The target was a putative phage head-tail adaptor of the SPP1 family, from Paracoccus. Proteins of this kind help join a phage's capsid to its tail.

The site lay mostly on β-strands, with a short stretch of loop, and combined aromatic and aliphatic side chains with accessible backbone groups. The binder was a nanobody (VHH). All structures and binding outcomes here were computed predictions, with no experiment behind them.

Target sequence: MDIGEFSKMAVFRSPVKGRNPDGQIITSMEDRFSVWCKYAPMRGGESVMQARVTAKSPASVTVFRTRDTDLITSEWDVVINGKIHQLKEDPRESEDRAKLDMLVEAVG

Starting nanobody: QVQLQESGGGLVQAGGSLRLSCAASGNTSSDNADGWYRQAPGKEREFVAAISSSGSTNYADSVKGRFTISRDNAKNTVYLQMNSLKPEDTAVYYCASGGGLYWGQGTQVTVSS

Predicted structure:
């Protein structure tokens, strides 16, 4: 396998709740780890629906399974190429069980 | 929020070396710089090198074998060692963090023949 296919850095972030000095509850995203990913935009995908694609810029992200990446849930987000992406679902194990696949959408 | 401060750029002759530094401040260690990009006049900004949280590195093909990214977590600093410099390496070099959310101001590297 050519590791060069996993050439984009993905910074995964999890939600953290806290309070600002005014006592307001806020949710922020905390960087947890970065890994190399395969990033595949879905611009030419089959069944591209106008509202889903034009509004959200969907993409598929693949990472290798590790103790770190096993922690990812759909509540996390990921930064790739300077753009925040929301996870649309929990990551799914690939057929070979060595990788995780996830559907993401860019946040505009 | 993170602030990034590059240093180490300058004028160097072809075949020479430079070491760029990128210091991160105002955040936890997870917000350290993670990559270097460059932009030559009239060209788009392009990827040069990045280092993941585990220390795994990746490089643009044009710099493999000549450039080395490294990180000193105690100093919250990421380095780019540039060896065997070519005129084609002339560019403004930017460090980035947070997967590209935060960028430094850039440092000019000029390689003369």
């Amino acid at each position: 396998m050519d590791i060069g296919e996993f050439s984009k850095m993905a910074v995964f972030r999890s939600p953290v709740k806290g309070r600002n000095p005014d006592g307001q509850i806020i949710t922020s995203m905390e960087d947890r780890f970065s890994v190399w990913c395969k990033y595949a935009p879905m611009r030419g995908g089959e069944s591209v629906m106008q509202a889903r694609v034009t509004a959200k810029s969907p993409a598929s992200v693949t990472v290798f399974r590790t103790r770190d990446t096993d922690l990812i849930t759909s509540e996390w987000d990921v930064v790739i190429n300077g753009k925040i992406h929301q996870l649309k679902e929990d990551p799914r194990e690939s057929e070979d069980r060595a990788k995780l696949d996830m559907l993401v959408e860019a946040v505009g | 929020q993170v602030q990034l401060q590059e240093s180490g750029g300058g004028l160097v002759q072809a075949g020479g070396s430079l070491r760029l530094s990128c210091a991160a401040s105002g955040n936890t260690s997870s917000d350290n710089a993670d990559g270097w990009y460059r932009q030559a006049p009239g060209k788009e900004r392009e990827f040069v090198a990045a280092i993941s949280s585990s220390g795994s590195t990746n490089y643009a093909d044009s710099v493999k074998g000549r450039f080395t990214i490294s990180r000193d977590n105690a100093k919250n600093t990421v380095y780019l060692q540039m060896n065997s410099l070519k005129p084609e390496d002339t560019a403004v070099y930017y460090c980035a963090s947070g997967g590209g959310l935060y960028w430094g101001q850039g440092t000019q590297v000029t390689v003369s023949s």

Numbering is sequential along each chain and follows no antibody scheme. In the starting model, the binder's CDR2 lay against target Met9, Phe33, Ser34 and Trp36, CDR1 sat near target Asp31, and CDR3 reached target Val79, Gly82 and Ile84. Each mutant was built on the current lead, the best design up to that point.

## Mutant 1: positions 98 and 99

Arginine in place of Gly98 and tyrosine in place of Gly99, both in the binder's CDR3, produced far looser predicted binding than the starting design. Gly98 had only grazed target Val11, Asp31 and Val79, while Gly99 had made a backbone-to-backbone hydrogen bond with target Gly82. The mutant could not be placed reliably on the target. The loop may have lacked room for two large side chains.

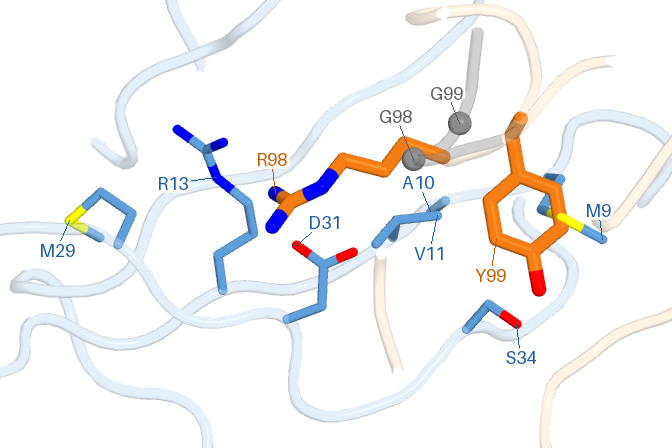
Arginine in place of Gly98 and tyrosine in place of Gly99 are overlaid on the earlier pose near target Met9, Val11 and Asp31, with old side chains gray, new ones orange and target residues blue. Each close-up shows one of several predicted models, with close polar atoms joined by dashes; a bond that most other predictions lack is treated as absent in the text.

## Mutant 2: positions 58 and 98

Versus the current lead, the mutant with tyrosine in place of both Asn58 and Gly98 was predicted to be much the weaker binder. Asn58, in CDR2, had rested against target Trp36. Tyrosine can stack on tryptophan, but no dependable pose emerged to show such a contact. Bulk at position 98, shared with the previous mutant, was a plausible cause, though neither swap was isolated.

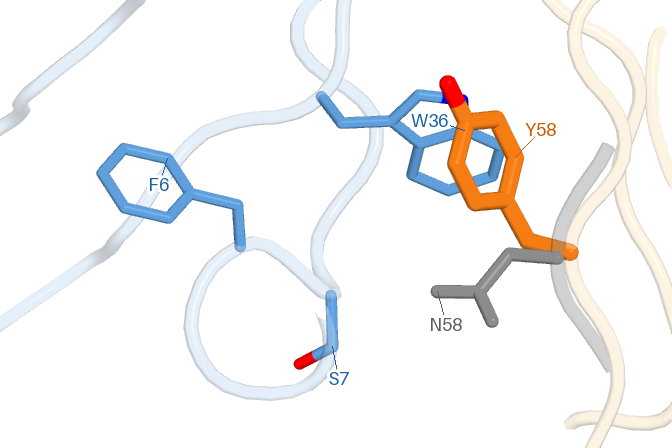
Tyrosine in place of Asn58 is overlaid on the earlier pose beside target Phe6, Ser7 and Trp36.

## Mutant 3: position 53

Per the model, asparagine in place of Ser53 in CDR2 probably impaired recognition of the target. Serine had leaned on target Phe33 and hydrogen-bonded with target Ser34 through both its backbone and its hydroxyl. Asparagine kept those interactions and added a hydrogen bond to Ser34, while binder Asn58 gained contact with target Ser7. The contacts did not explain the decline.

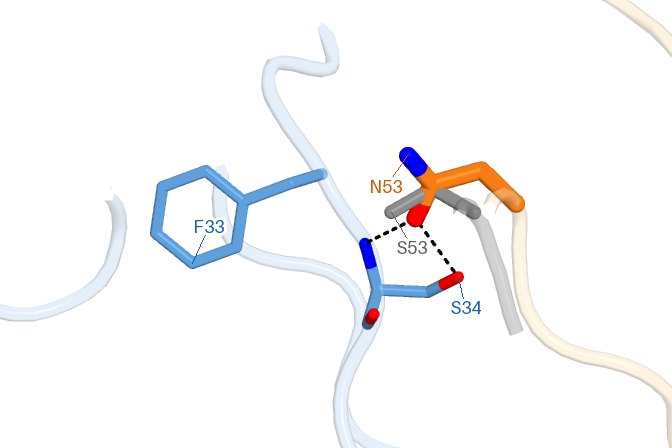
Asparagine in place of Ser53 is shown with target Phe33 and Ser34.

## Mutant 4: position 98

Proline in place of Gly98 gave far looser modelled binding than the current lead. Glycine's light contact with target Val11, Asp31 and Val79 gave way to a complex with no trustworthy arrangement. Proline restricts the backbone and removes its amide hydrogen, so CDR3 may have been unable to take the shape it needed.

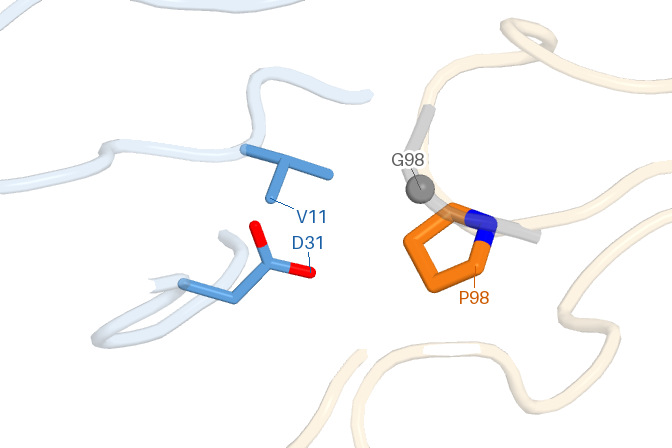
Proline in place of Gly98 is shown with target Val11 and Asp31.

## Mutant 5: position 31

Against the current lead, the mutant with threonine in place of the binder's Asp31 was predicted to be the stronger binder. This CDR1 aspartate had sat close to the target's own Asp31, bringing two negative charges together. Threonine made no steady target contact, and binder Ser52 gained packing against target Met9. The benefit probably came from relieving repulsion, which required no new bond. This mutant became the current lead.

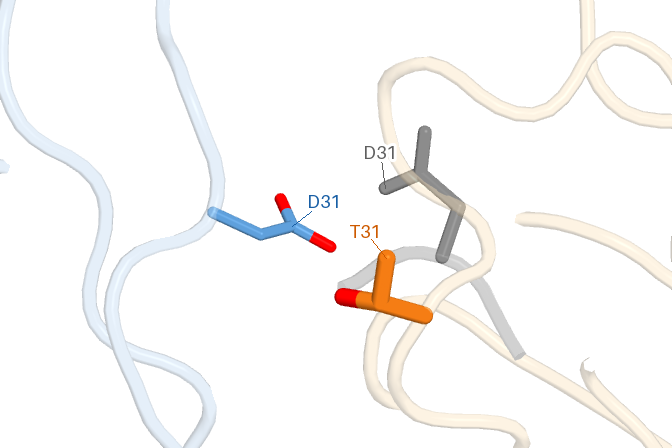
Threonine in place of binder Asp31 is shown with the target's Asp31.

## Mutant 6: position 53

In the model, lysine in place of Ser53 severely impaired recognition. Serine's packing against target Phe33 and its hydrogen bonds with target Ser34 disappeared, and the lysine lay against target Asp31 instead. Binder Ser52 also lost target Met9, and binder Ser56 lost its backbone hydrogen bond to target Trp36. The long, charged side chain apparently disturbed the seating of CDR2 along the strand.

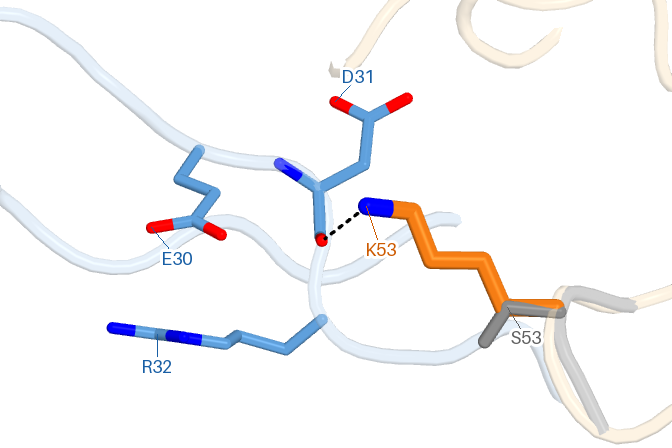
Lysine in place of Ser53 is shown near target Glu30, Asp31 and Arg32, with the old binder overlaid on the new pose.

## Mutant 7: positions 51 and 101

Leucine in place of Ile51 and isoleucine in place of Leu101 produced looser predicted binding than the current lead. Position 51, in CDR2, remained marginal to the interface, brushing target Met9 and Trp36 but no longer Ser34. Position 101, in CDR3, still packed against target Val79 and Ile84. Altered branching may have worsened the fit, but the contacts offered no clear cause.

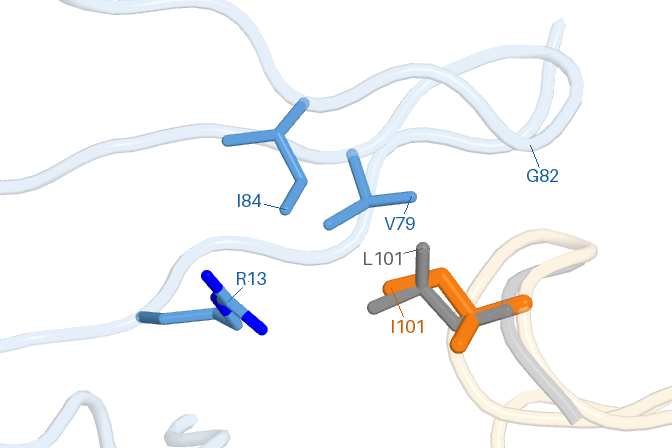
Isoleucine in place of Leu101 is shown with target Arg13, Val79, Gly82 and Ile84.

## Mutant 8: positions 34 and 52

Versus the current lead, the mutant with glutamate in place of Asp34 and aspartate in place of Ser52 was expected to bind more strongly. In that lead, CDR1's Asp34 had only skimmed target Met9 and Val11, whereas the longer glutamate packed against Met9. In CDR2, Asp52 kept serine's contacts with target Met9 and Trp36 and added target Ser34 and Val35.

Neither acid formed a salt bridge with the target, so closer packing seemed the likelier explanation, although the credit could not be divided. Both swaps joined Thr31 in the current lead.

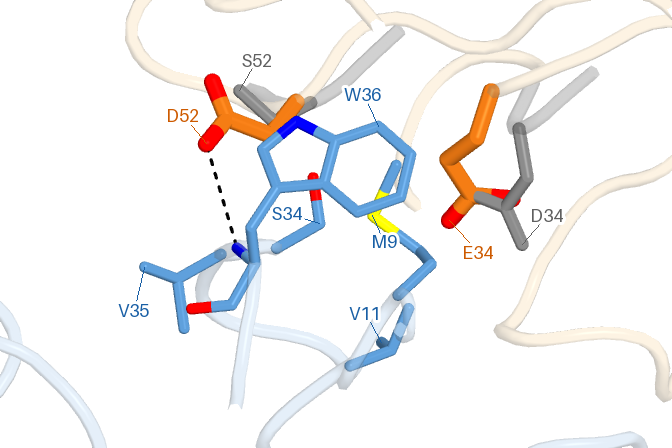
Glutamate in place of Asp34 and aspartate in place of Ser52 are shown with target Met9, Val11, Ser34, Val35 and Trp36.

## Mutant 9: position 99

Per the model, leucine in place of Gly99 greatly weakened recognition. The glycine had tied CDR3 to the backbone of target Gly82, and with leucine no credible pose was found. Together with the earlier tyrosine mutant, this suggested that the close backbone approach depended on glycine's small size or conformational freedom.

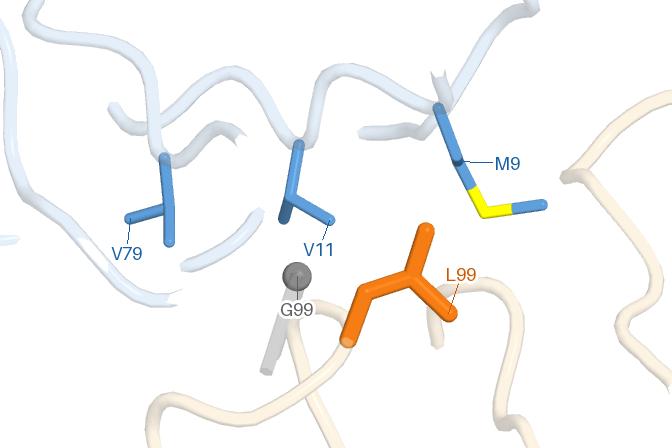
Leucine in place of Gly99 is shown with target Met9, Val11 and Val79.

## Mutant 10: position 98

Phenylalanine in place of Gly98 led to far looser computed binding than the current lead. Target Val11 and Val79, which glycine had lightly touched, offered hydrophobic partners, yet the mutant had no reliable placement. There was probably too little space for a ring, however suitable its chemistry.

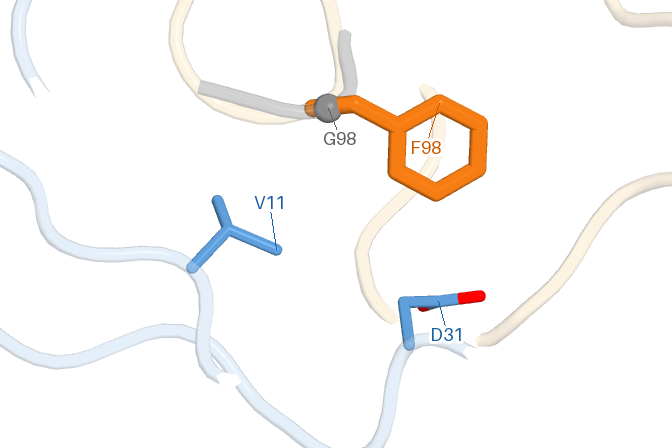
Phenylalanine in place of Gly98 is shown with target Val11 and Asp31.

## Mutant 11: position 98

Compared with the current lead, the mutant with arginine in place of Gly98, this time as a single swap, was predicted to be a far weaker binder. Where glycine had hardly met the target, arginine formed a salt bridge with target Asp31 but also approached the positive charge of target Arg13. Binder Thr31 and Ala33 gained contacts with target Phe33 and Met9, respectively, while binder Glu34 lost Met9 and binder Leu101 lost target Ile84. Repulsion and displaced packing apparently outweighed the salt bridge.

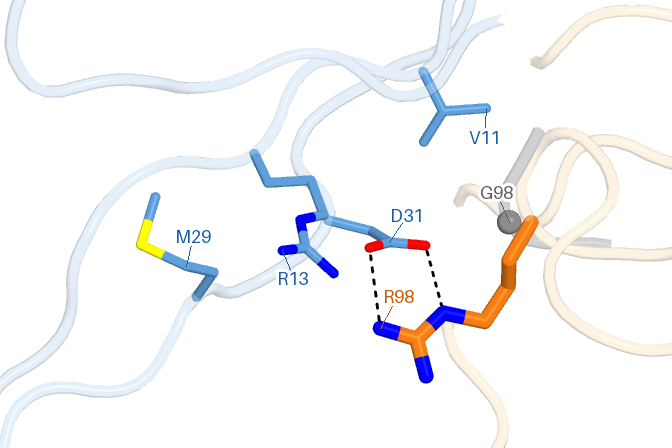
Arginine in place of Gly98 is shown with target Val11, Arg13, Met29 and Asp31.

## Mutant 12: position 52

According to the model, proline in place of Asp52 probably impaired recognition. Proline touched the same target residues as aspartate, namely Met9, Ser34, Val35 and Trp36, but the surrounding interface shifted. Binder Glu34 lost its packing against target Met9, as did binder Ser53 against target Phe33 and Ser34.

Binder Ser30 and Ser56 picked up target Asp31 and Met1, respectively, and binder Ser54 formed a backbone hydrogen bond with target Ser34. The rigid ring may have reshaped CDR2 at a cost these gains did not repay.

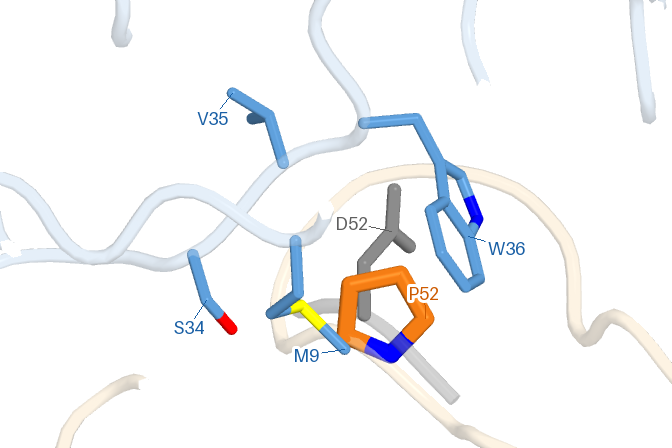
Proline in place of Asp52 is shown with target Met9, Ser34, Val35 and Trp36.

## Mutant 13: positions 29 and 52

Leucine in place of Ser29 and glutamate in place of Asp52 loosened predicted binding relative to the current lead. Ser29, in CDR1, had touched and hydrogen-bonded to target Glu30. Leucine, lacking a hydroxyl, made no lasting contact. Glu52 retained target Met9, Val35 and Trp36 but lost Ser34. Either loss could have accounted for the result.

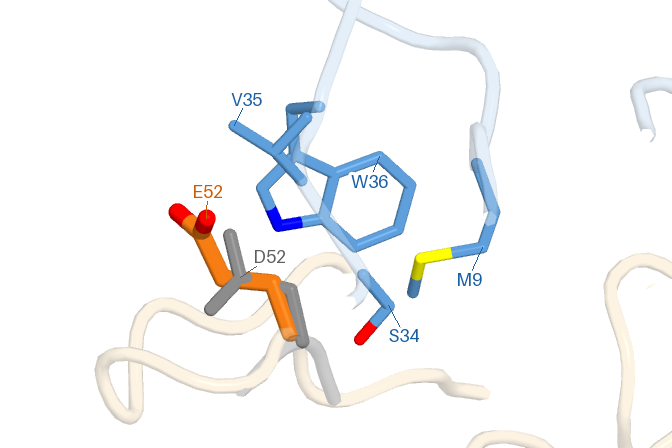
Glutamate in place of Asp52 is shown with target Met9, Ser34, Val35 and Trp36.

## Mutant 14: position 53

Versus the current lead, the mutant with threonine in place of Ser53 was predicted to bind about equally well. Threonine preserved the contact with target Phe33 and the hydrogen bonds with target Ser34, though it no longer packed against Ser34. A small hydroxyl-bearing side chain seemed to suit this spot, and the extra methyl brought no evident benefit. The current lead kept serine.

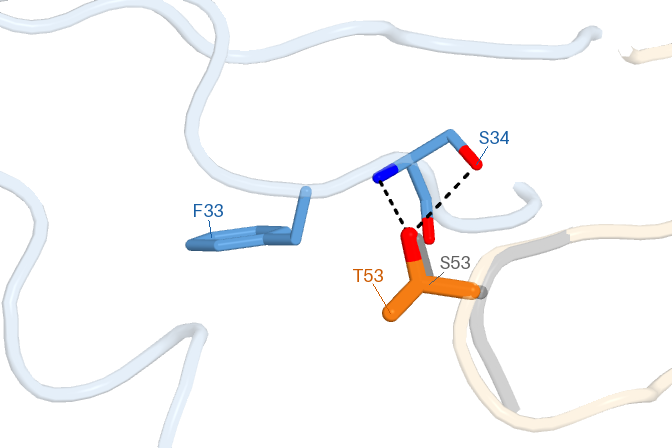
Threonine in place of Ser53 is shown with target Phe33 and Ser34.

## Mutant 15: positions 52 and 100

Per the model, tyrosine in place of Asp52 with alanine in place of Gly100 sharply reduced recognition. Asp52 had nestled against target Met9 and the strand from Ser34 to Trp36, while Gly100, in CDR3, had just brushed target Gly82. The mutant yielded no convincing pose. Tyrosine may have crowded the strand, or alanine may have constrained CDR3.

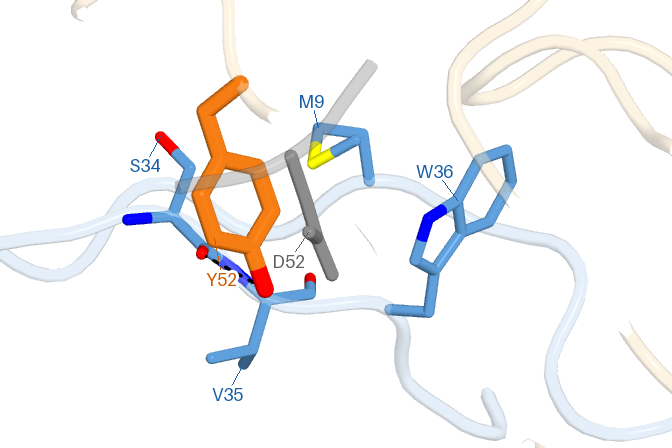
Tyrosine in place of Asp52 is shown with target Met9, Ser34, Val35 and Trp36.

## Mutant 16: positions 51 and 98

Methionine in place of Ile51 and serine in place of Gly98 produced tighter predicted binding than the current lead. Methionine, like isoleucine, only grazed target Met9, Ser34 and Trp36. Serine turned glycine's faint contact with target Asp31 into a hydrogen bond. Elsewhere, Phe47 in the binder's framework gained contact with target Trp36, and binder Ser53 stopped packing against target Ser34.

Serine was plausibly small enough to fit where larger residues had not, though its effect was not separated from methionine's. Both swaps were kept.

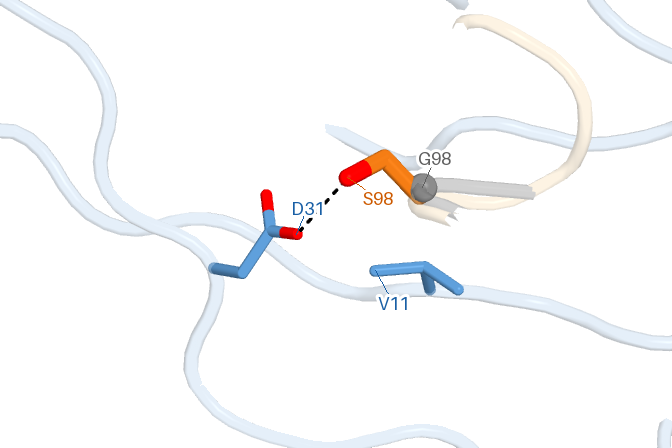
Serine in place of Gly98 is shown with target Val11 and Asp31.

## The final design

Mutant 16 was the best design overall, with a confidently modelled interface and far better predicted binding than the start. It carried threonine in place of Asp31, glutamate in place of Asp34, methionine in place of Ile51, aspartate in place of Ser52 and serine in place of Gly98.

Final sequence: QVQLQESGGGLVQAGGSLRLSCAASGNTSSTNAEGWYRQAPGKEREFVAAMDSSGSTNYADSVKGRFTISRDNAKNTVYLQMNSLKPEDTAVYYCASSGGLYWGQGTQVTVSS

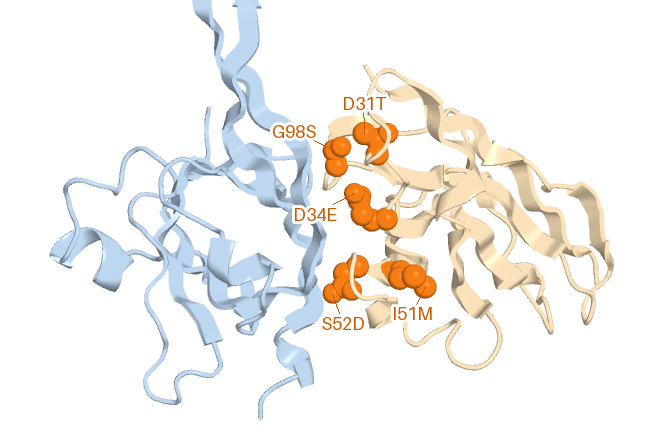
The whole final complex is shown with the target pale blue, the binder pale orange and the side chains that differ from the start as orange spheres.

## What the target wanted

The predictions favored compact CDR2 residues along the target strand from Phe33 to Trp36. Binder position 53 did best with serine or threonine, hydrogen-bonded to target Ser34. Aspartate at 52 packed along the strand and, in the final model, hydrogen-bonded to the backbone of target Trp36. It arrived together with binder Glu34, which covered target Met9 and Val11. Binder Phe47, Ala50 and Asn58 surrounded Trp36, and the backbone of binder Ser56 hydrogen-bonded to it.

In CDR3, the models preferred a small hydrogen-bond donor at 98 facing target Asp31, and glycine at 99 against the backbone of target Gly82. Leucine at 101 supplied hydrophobic contact with target Val79 and Ile84. In CDR1, they favored neutral threonine at 31 over an acid beside target Asp31.

The predictions argued against bulky residues at 98 or 99, proline at 52 or 98, and longer side chains at 53. Paired swaps also cast doubt on anything larger than aspartate at 52. Overall, they favored modest side chains that preserved close backbone contact and kept like charges apart.